The target is a bacterial outer membrane protein of the OmpH family, and the sequence used here may be just one domain of it. Its binding site lies toward the C-terminal end, where beta strands and neighbouring loops present hydrophobic side chains bordered by charged ones.

Target sequence: MRKALVGLAVLGLLLTQNSCTRLKEVWEQPAKEIEKLQKENQKLEKEVTDLRNRLAQSEAEGVVNKVLVSLYDLRHALEKYALENNGTYPTATNINDLQTRLRKYLPENFEVEAVYLERIRSQSKGYIMIASVKGREIVVSNLL

The starting design is a helical minibinder of 63 residues: MSPLTRAERIAVRHLKRDLRRGRPREEIQRALELIAAMRGDEPPPEFESAEEMDRYMDALLDA

In silico complex, binder last:
Amino acid sequence: MRKALVGLAVLGLLLTQNSCTRLKEVWEQPAKEIEKLQKENQKLEKEVTDLRNRLAQSEAEGVVNKVLVSLYDLRHALEKYALENNGTYPTATNINDLQTRLRKYLPENFEVEAVYLERIRSQSKGYIMIASVKGREIVVSNLL
Amino acid sequence: MSPLTRAERIAVRHLKRDLRRGRPREEIQRALELIAAMRGDEPPPEFESAEEMDRYMDALLDA
């Protein structure tokens, strides 16, 4: 009986000392883990920022590519028009007029924003289209 | 008398190269007329020589 009570008291004291040591280790482990997680969060925030920048660039390239496809649809329609009109191209001074004249040769879902194609001219002997999109300029002409 | 845009300058430089490489002057004449029409400028004169055409293109690029 008394030896068992002393054993419990010693064990309790050892557990208390071990608890203080474990508490210091437990406190140091969370602080070290918090620092690690903070560094990982900073790295992840940088990665998210980099991914957002790359996505914005990819979206800009997507807009440029859509305008490029539209220009080649217009070129293809212009050449089909010329085949049916004795080698002559339609007269047009803006993109809306050009689309109207080429309507039957363009895809049904064809569209292009006029702000990207403000510099166009088509007339009997040739055409020039200059697209300005996302800081890039694209020239399509049968005479260049 | 508006300055050429960057794309228009590239087009004119391309035509100068074409002239040096022997592209028929008539074709270059039509291209310069189209560029002037697109810009709303007076059409170029009918050039009588390659030298006259080249000077016109140089004047466009230097403006």
């Amino acid at each position: 009986m008394r030896k068992a009570l002393v054993g419990l008291a010693v064990l309790g004291l050892l557990l208390t000392q071990n608890s203080c040591t474990r508490l210091k280790e437990v406190w140091e482990q969370p602080a070290k883990e918090i620092e690690k997680l903070q560094k990982e969060n900073q790295k992840l925030e940088k990665e998210v920022t980099d991914l957002r920048n790359r996505l914005a660039q990819s979206e800009a390239e997507g807009v440029v590519n859509k305008v490029l496809v539209s220009l080649y649809d217009l070129r293809h329609a212009l050449e089909k028009y010329a085949l049916e009109n004795n080698g002559t191209y339609p007269t047009a001074t803006n993109i809306n007029d050009l689309q109207t004249r080429l309507r039957k040769y363009l895809p049904e879902n064809f569209e292009v924003e006029a702000v990207y194609l403000e510099r166009i001219r088509s007339q009997s002997k040739g055409y020039i289209m200059i697209a300005s999109v996302k800081g890039r300029e694209i020239v399509v002409s049968n005479l260049l | 008398m508006s300055p050429l845009t960057r794309a228009e300058r590239i087009a004119v430089r391309h035509l100068k190269r074409d002239l040096r490489r022997g592209r028929p002057r008539e074709e270059i004449q039509r291209a310069l007329e189209l560029i002037a029409a697109m810009r709303g400028d007076e059409p170029p004169p009918e050039f009588e020589s390659a030298e006259e055409m080249d000077r016109y293109m140089d004047a466009l690029l230097d403006a």

All structures and binding outcomes described here come from computation, not from experiment.

At the start, the binder's first helix runs past target Arg119, Ile130, Glu137 and Leu144. Its second helix lies across the strands carrying target Arg121 and Ile128 and also meets Leu143. Each round makes one or more swaps in the baseline, meaning the best design so far, and is judged against it. Swaps are always in the binder, and residues numbered above 100 always belong to the target.

Round 1 makes the swap Arg23Glu, and computed binding goes down sharply. Arg23, in the loop between the first two helices, donates a hydrogen bond to the backbone of target Leu143. Glutamate is shorter, oppositely charged and unable to donate that bond, which may be why the variant cannot be placed reliably on the target.

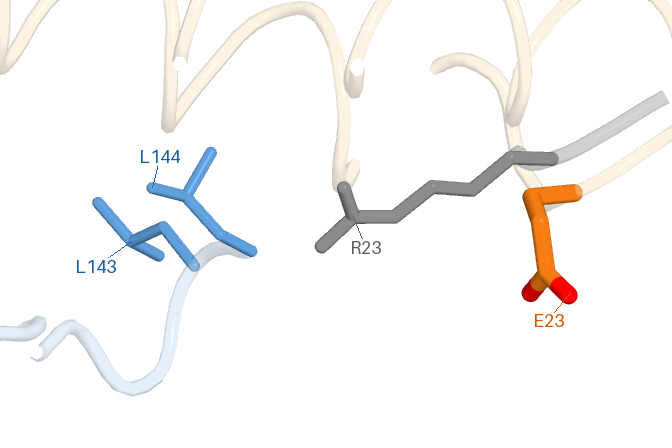
Arg23Glu beside target Leu143 and Leu144, with the old side chain in gray, the new one in orange and target residues in blue. In every panel, a dashed line is a polar contact in that particular model; the discussion ignores those that don't recur across predictions.

Round 2 tries Leu34Ala in the second helix, at a large predicted loss. Leu34 nestles among target Arg121, Gln123, Gly126, Tyr127, Ile128 and Leu143. With alanine, no convincing complex emerges, probably because a methyl group leaves most of that surface uncovered.

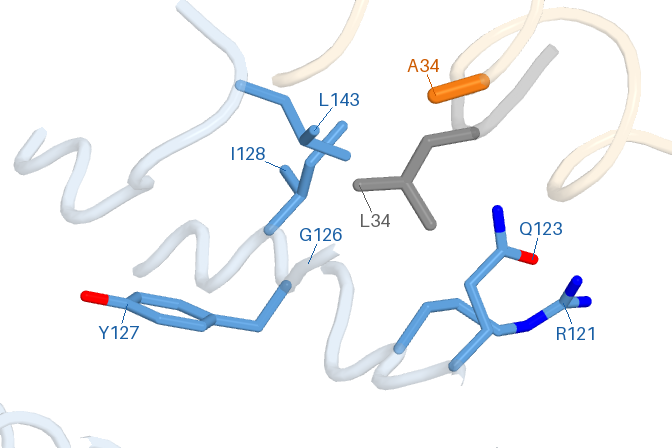
Leu34Ala among target Arg121, Gln123, Gly126, Tyr127, Ile128 and Leu143.

In round 3, Ala11Ile in the first helix leaves computed binding about the same. Alanine touches target Leu144, and isoleucine reaches Val139 as well. There seems to be room for a larger hydrophobic group, but an added contact need not bring a gain. The starting design remains the baseline.

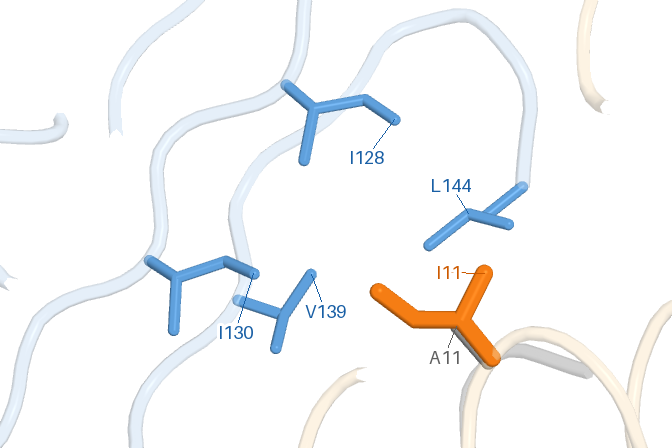
Ala11Ile with target Ile128, Ile130, Val139 and Leu144.

Leu34Glu, in round 4, is predicted to weaken binding severely. Leucine's broad contact around target Tyr127 and Ile128 gives way to a complex with no dependable arrangement. Glutamate is close to leucine in size, so the likely trouble is the cost of taking a charge out of water and pressing it against nonpolar atoms.

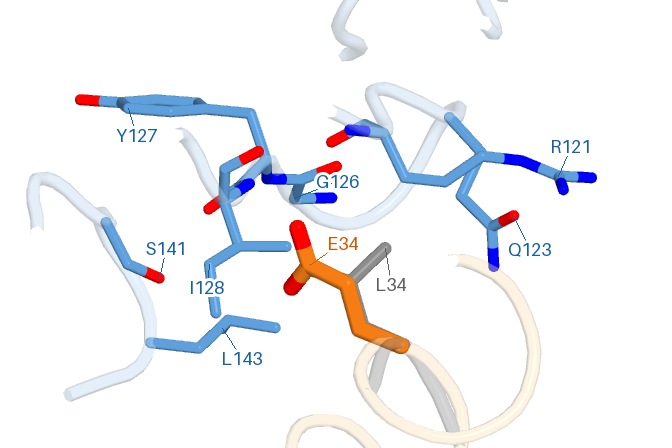
Leu34Glu, laid onto the earlier design's pose, with target residues including Arg121, Tyr127, Ile128 and Leu143.

Round 5 brings Arg30Asn to the second helix, and the design ranks higher. Arg30 rests against target Lys125, whereas asparagine only grazes Lys125 and Leu143. Removing a long, positive side chain from beside a lysine plausibly relieves repulsion or crowding. This design becomes the baseline.

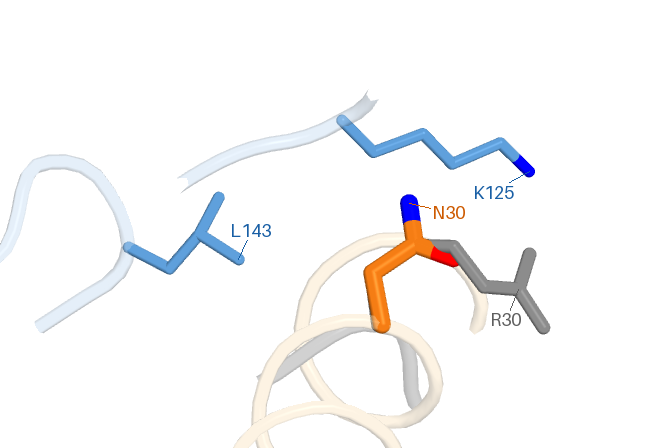
Arg30Asn next to target Lys125 and Leu143.

Round 6 tests Ala7His, which is predicted to impair binding greatly. In the first helix, Ala7 fits against target Ile130 and Glu137, close enough for a backbone hydrogen bond to Glu137. The histidine variant finds no settled position, suggesting that a ring is too bulky for so close an approach.

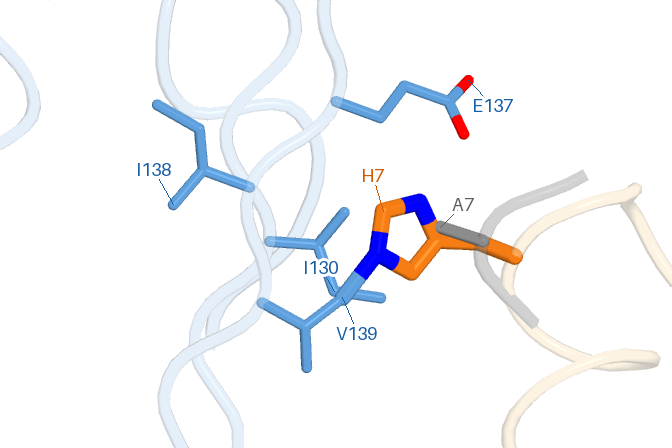
Ala7His facing target Ile130, Glu137, Ile138 and Val139.

With Ala11Gln in round 7, the design ranks far lower. Glutamine keeps alanine's contact with target Leu144 and adds Val139, just as isoleucine does, so the contacts alone do not explain the difference. One inference is that a polar amide gives up water between these hydrophobic residues and gets no hydrogen bond in return.

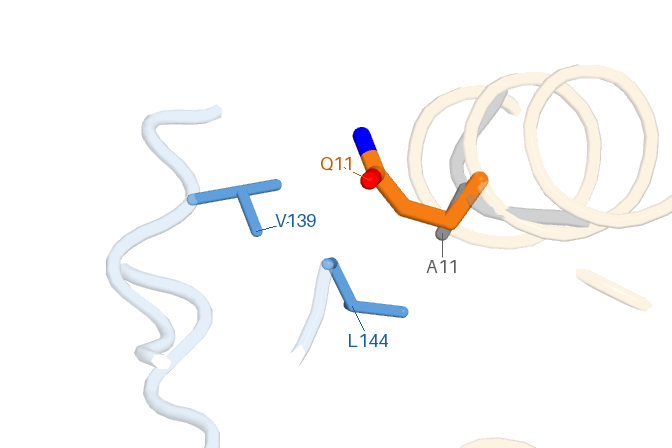
Ala11Gln alongside target Val139 and Leu144.

Round 8 combines Arg6Glu, Glu8Ala, Ala11Ser and Leu15Met in the first helix, for a large predicted loss. In the baseline, Arg6 brushes target Glu137, Glu8 lightly meets Arg119 and Ile130, and Ala11 and Leu15 lean on Leu144. The variant's placement is uncertain. A new negative charge near Glu137 or poorer packing around Leu144 could contribute, but the swaps cannot be judged separately.

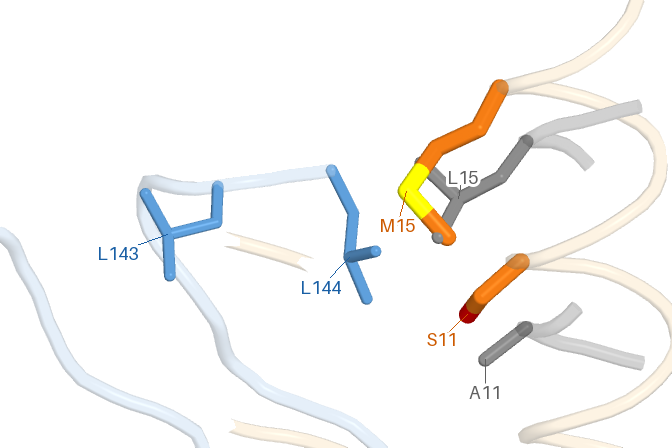
Ala11Ser and Leu15Met near target Leu143 and Leu144.

Round 9 changes the same helix with Arg6Lys, Ala7Tyr, Ala11Gln and His14Glu, and computed binding goes far down. The old residues cover target Ile130, Glu137 and Leu144, while the new set yields no trustworthy complex. Ala11Gln is already unfavorable alone, and tyrosine may crowd position 7 as histidine seems to, though neither can be assigned the whole loss.

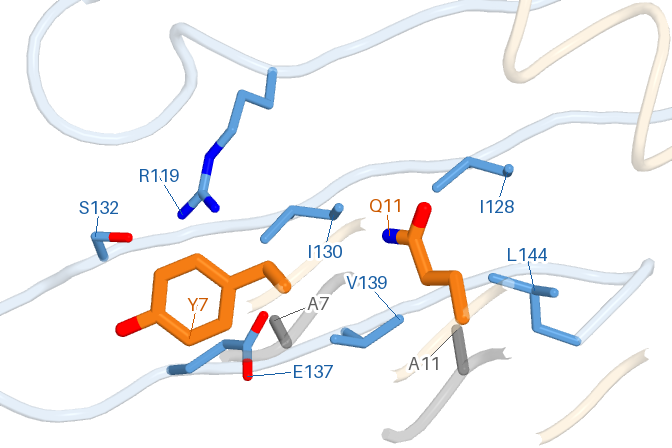
Ala7Tyr and Ala11Gln with target residues including Ile130, Glu137, Val139 and Leu144.

Glu8Tyr, Arg23Ile, Leu34Lys and Met38Glu come together in round 10 and are predicted to weaken binding greatly. No clear binding arrangement remains. The swaps remove Arg23's hydrogen bond donor and put charges where Leu34 and Met38 cover target Ile128 and its neighbours. Either change could be costly, and the effect of replacing Glu8 near target Arg119 is hidden among them.

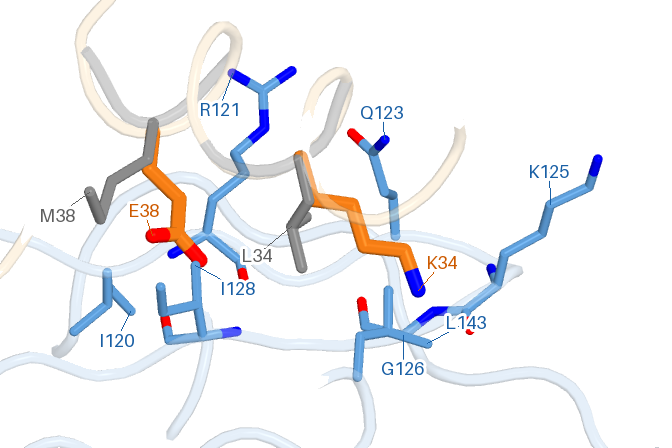
Leu34Lys and Met38Glu, laid onto the earlier design's pose, with target residues including Ile120, Arg121, Ile128 and Leu143.

Round 11 introduces Thr5Ser, Ala7Ser, Asn30Ala and Ala37Pro, and the design ranks lower. In the loop before the first helix, position 5 trades contact with target Arg119 for a hydrogen bond to Glu118. Ser7 adds a hydrogen bond to Glu137, and Ala30 sits against Lys125. Pro37 loses alanine's packing and backbone hydrogen bond with Arg121.

Nearby, binder Glu33 gains a backbone hydrogen bond to Arg121 and Leu34 gains them to Arg119 and Arg121, while Met38 loses touch with Arg119, Ile128 and Ile130. Proline may distort the second helix, although its effect is not isolated. New hydrogen bonds evidently do not guarantee a predicted gain.

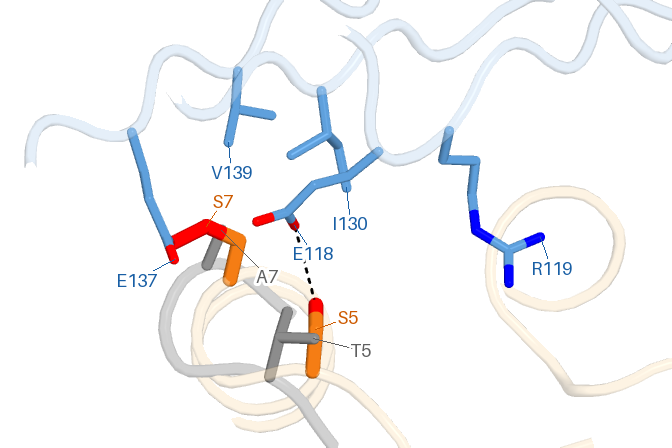
Ala7Ser and Thr5Ser with target Glu118, Arg119, Ile130, Glu137 and Val139.

Round 12 takes Asn30Ala alone, and predicted binding is essentially unchanged. Like asparagine, alanine makes only glancing contact with target Lys125 and Leu143. The gain in round 5 therefore probably comes from losing arginine, and the loss in round 11 probably involves the other swaps. The baseline keeps Asn30.

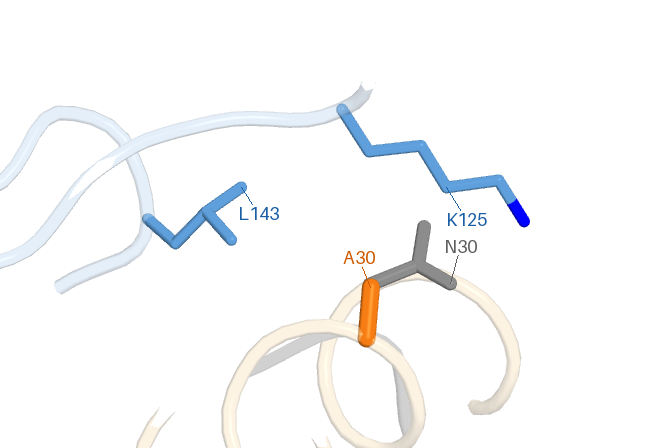
Asn30Ala beside target Lys125 and Leu143.

In round 13, Leu15Ile, Arg23Lys, Leu34Val and Met38His produce a steep predicted loss. The original residues engage target Leu144, the Leu143 backbone and the strand surface around Ile128, and the variant cannot be docked with any certainty. Several of these swaps look conservative, yet isoleucine and valine branch closer to the backbone than leucine, and lysine lacks arginine's flat, hydrogen-bonding tip. Whether these differences or the histidine matter most is unresolved.

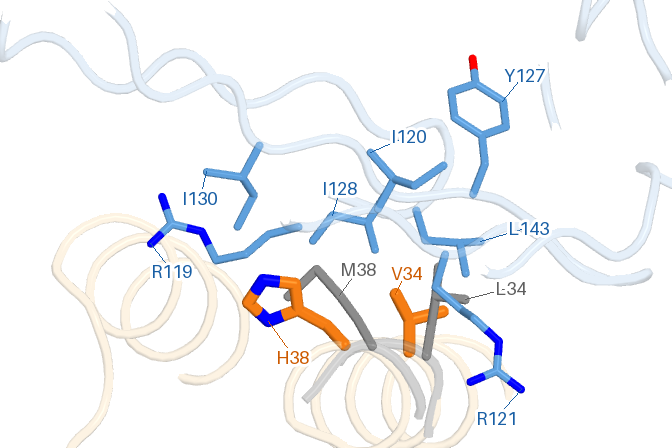
Leu34Val and Met38His, laid onto the earlier design's pose, with target residues including Arg119, Arg121, Ile128 and Ile130.

Round 14 makes Ala37Val in the second helix, and computed binding goes down heavily. Ala37 lies against target Arg121 and forms a backbone hydrogen bond with it. With valine, the binder has no well-defined position. Its branched side chain may obstruct that close approach, and it also suits a helix less well than alanine.

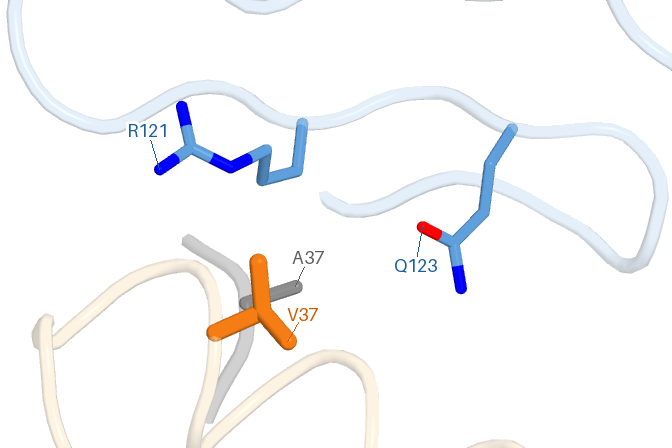
Ala37Val next to target Arg121 and Gln123.

Round 15 makes Met38Ala, one residue along, and computed binding goes up markedly. Methionine spans target Arg119, Ile120, Arg121, Ile128 and Ile130, whereas alanine touches only the arginines. Meanwhile binder Thr5 leaves Arg119 to contact and hydrogen-bond with Glu118, and binder Glu8 comes near that same negative residue.

A smaller footprint does not by itself explain the gain. Perhaps methionine props the surfaces apart and alanine lets them settle. Met38Ala joins Arg30Asn in the baseline.

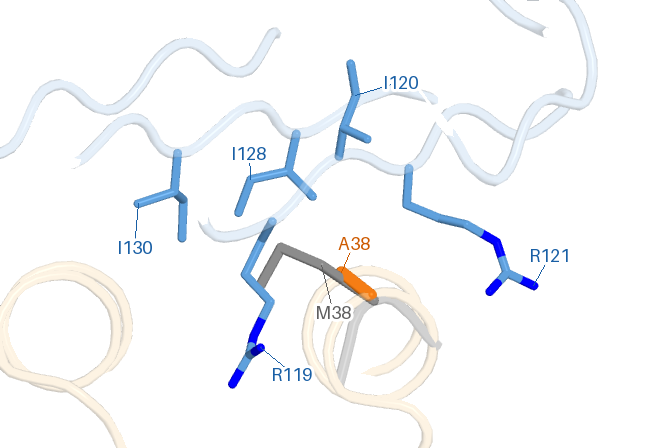
Met38Ala with target Arg119, Ile120, Arg121, Ile128 and Ile130.

Glu8Ala, in round 16, is predicted to impair binding severely. In this baseline, Glu8 forms a salt bridge with target Arg119 while lying near the like charge of Glu118. Alanine removes both attraction and repulsion, and no reliable complex results. The salt bridge appears to be worth more than the repulsion costs.

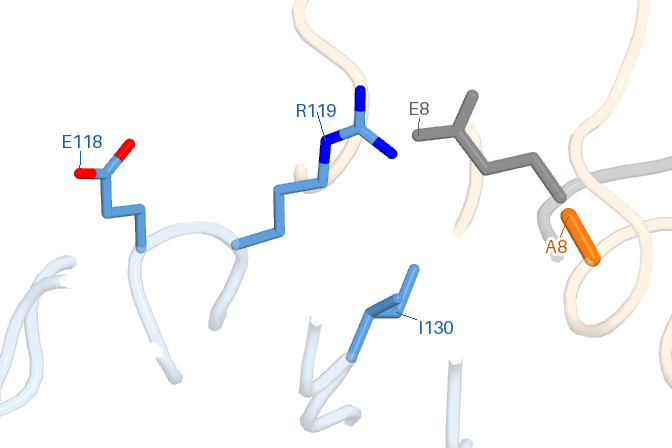
Glu8Ala near target Glu118, Arg119 and Ile130.

Round 17 tries Ala37Asp, which ranks far lower. Aspartate keeps the packing and backbone hydrogen bond with target Arg121 and even adds a salt bridge. Elsewhere, binder Glu8 moves away from Glu118, and Leu34 loses contact with Gly126. These contacts do not readily account for so large a loss. Like valine and proline, however, aspartate is a poorer helix former than alanine, so local shape may matter more here than charge pairing.

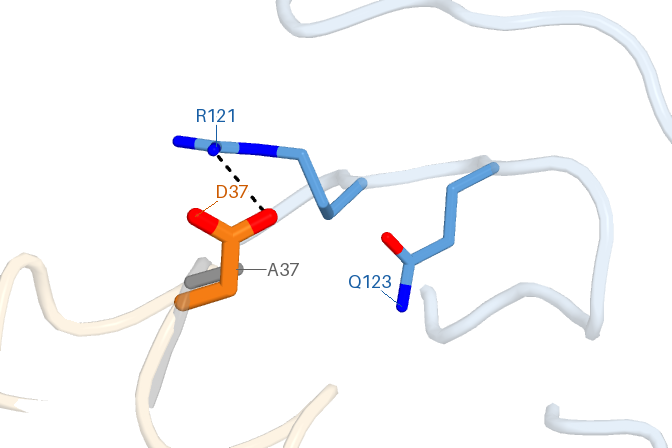
Ala37Asp beside target Arg121 and Gln123.

Round 18 combines Asp18Leu, Ala31Gln, Glu42Ala and Met53Ala, and the set is predicted to strengthen binding. In the first helix, Asp18 has no lasting target contact, but leucine reaches Leu143. In the second, Gln31 keeps alanine's contact with Leu143 and adds hydrogen bonds to Ser141 and Asn142. Position 42, in a loop, and position 53, in the third helix, stay off the interface.

Binder Arg6 and Ile10 now press against target Glu137, and Ala11 shifts from Leu144 to Val139. The hydrogen bonds from Ala7 to Glu137 and from Arg23 to Leu143 disappear. Covering a hydrophobic residue while pairing with its polar neighbours is a plausible benefit, but no single swap can take the credit. All four enter the baseline.

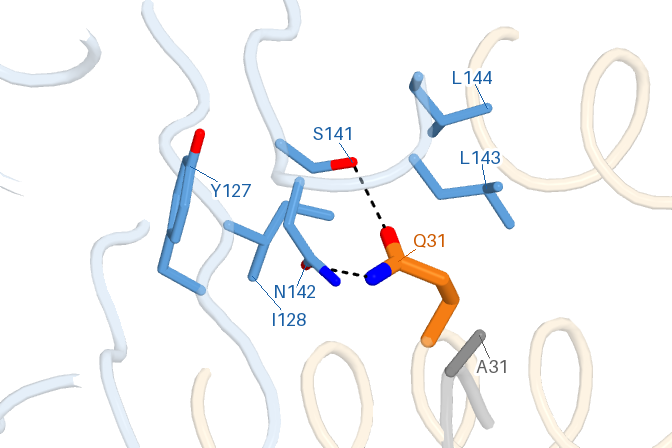
Ala31Gln with target Tyr127, Ile128, Ser141, Asn142, Leu143 and Leu144.

Round 19 reverses a charge with Glu8Lys, giving a large predicted loss. The salt bridge to target Arg119 vanishes, and lysine finds no stable partner, even with Glu118 available. The binder shifts, separating its Thr5 from Glu118 and its Ala11 from Val139. Together with Glu8Ala, this suggests that Glu8 helps hold the first helix in place. The swap is not kept.

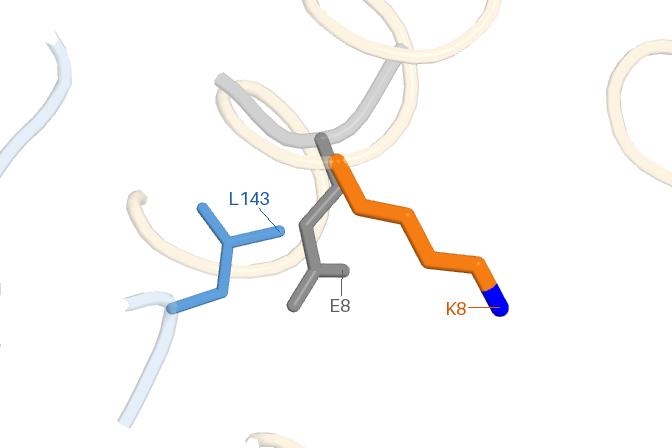
Glu8Lys, with the old binder laid onto the new pose and target Leu143 drawn.

The best design is the one from round 18, which carries Asp18Leu, Arg30Asn, Ala31Gln, Met38Ala, Glu42Ala and Met53Ala. It ranks far higher than the starting design, and its interface is predicted with confidence.

Final sequence: MSPLTRAERIAVRHLKRLLRRGRPREEIQNQLELIAAARGDAPPPEFESAEEADRYMDALLDA

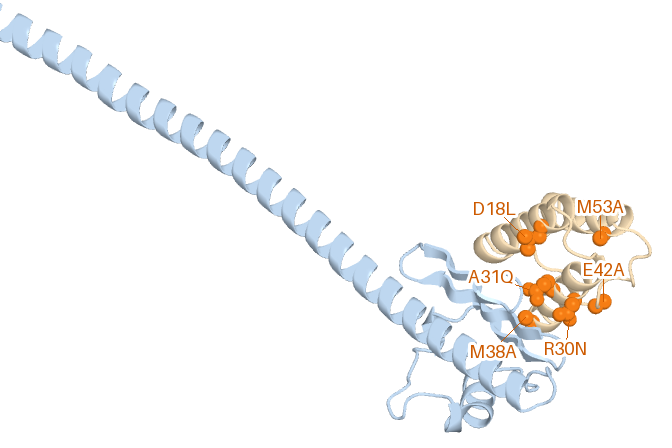
The whole final complex, with the target in pale blue, the binder in pale orange and side chains that differ from the start as orange spheres.

Against this target, the predictions favor a hydrophobic centre with well-placed polar partners around it. Binder Leu34 covers the strand surface at target Tyr127 and Ile128, while His14, Leu15, Leu18 and Arg23 gather around target Leu143 and Leu144. Position 8 is best as glutamate, paired with target Arg119. The best model also has Thr5 bonding to Glu118, Arg6 pairing with Glu137, and Gln31 bonding to Ser141 and Asn142, although none of these is tested alone.

Where the helices come close to the strands, at binder positions 7, 37 and 38, the predictions favor alanine. Position 11 accepts alanine or isoleucine, and position 30 does better with asparagine or alanine than with arginine. They argue against shrinking or charging Leu34, removing or reversing the charge of Glu8, and placing glutamate at 23, a ring at 7, glutamine at 11, or valine or aspartate at 37.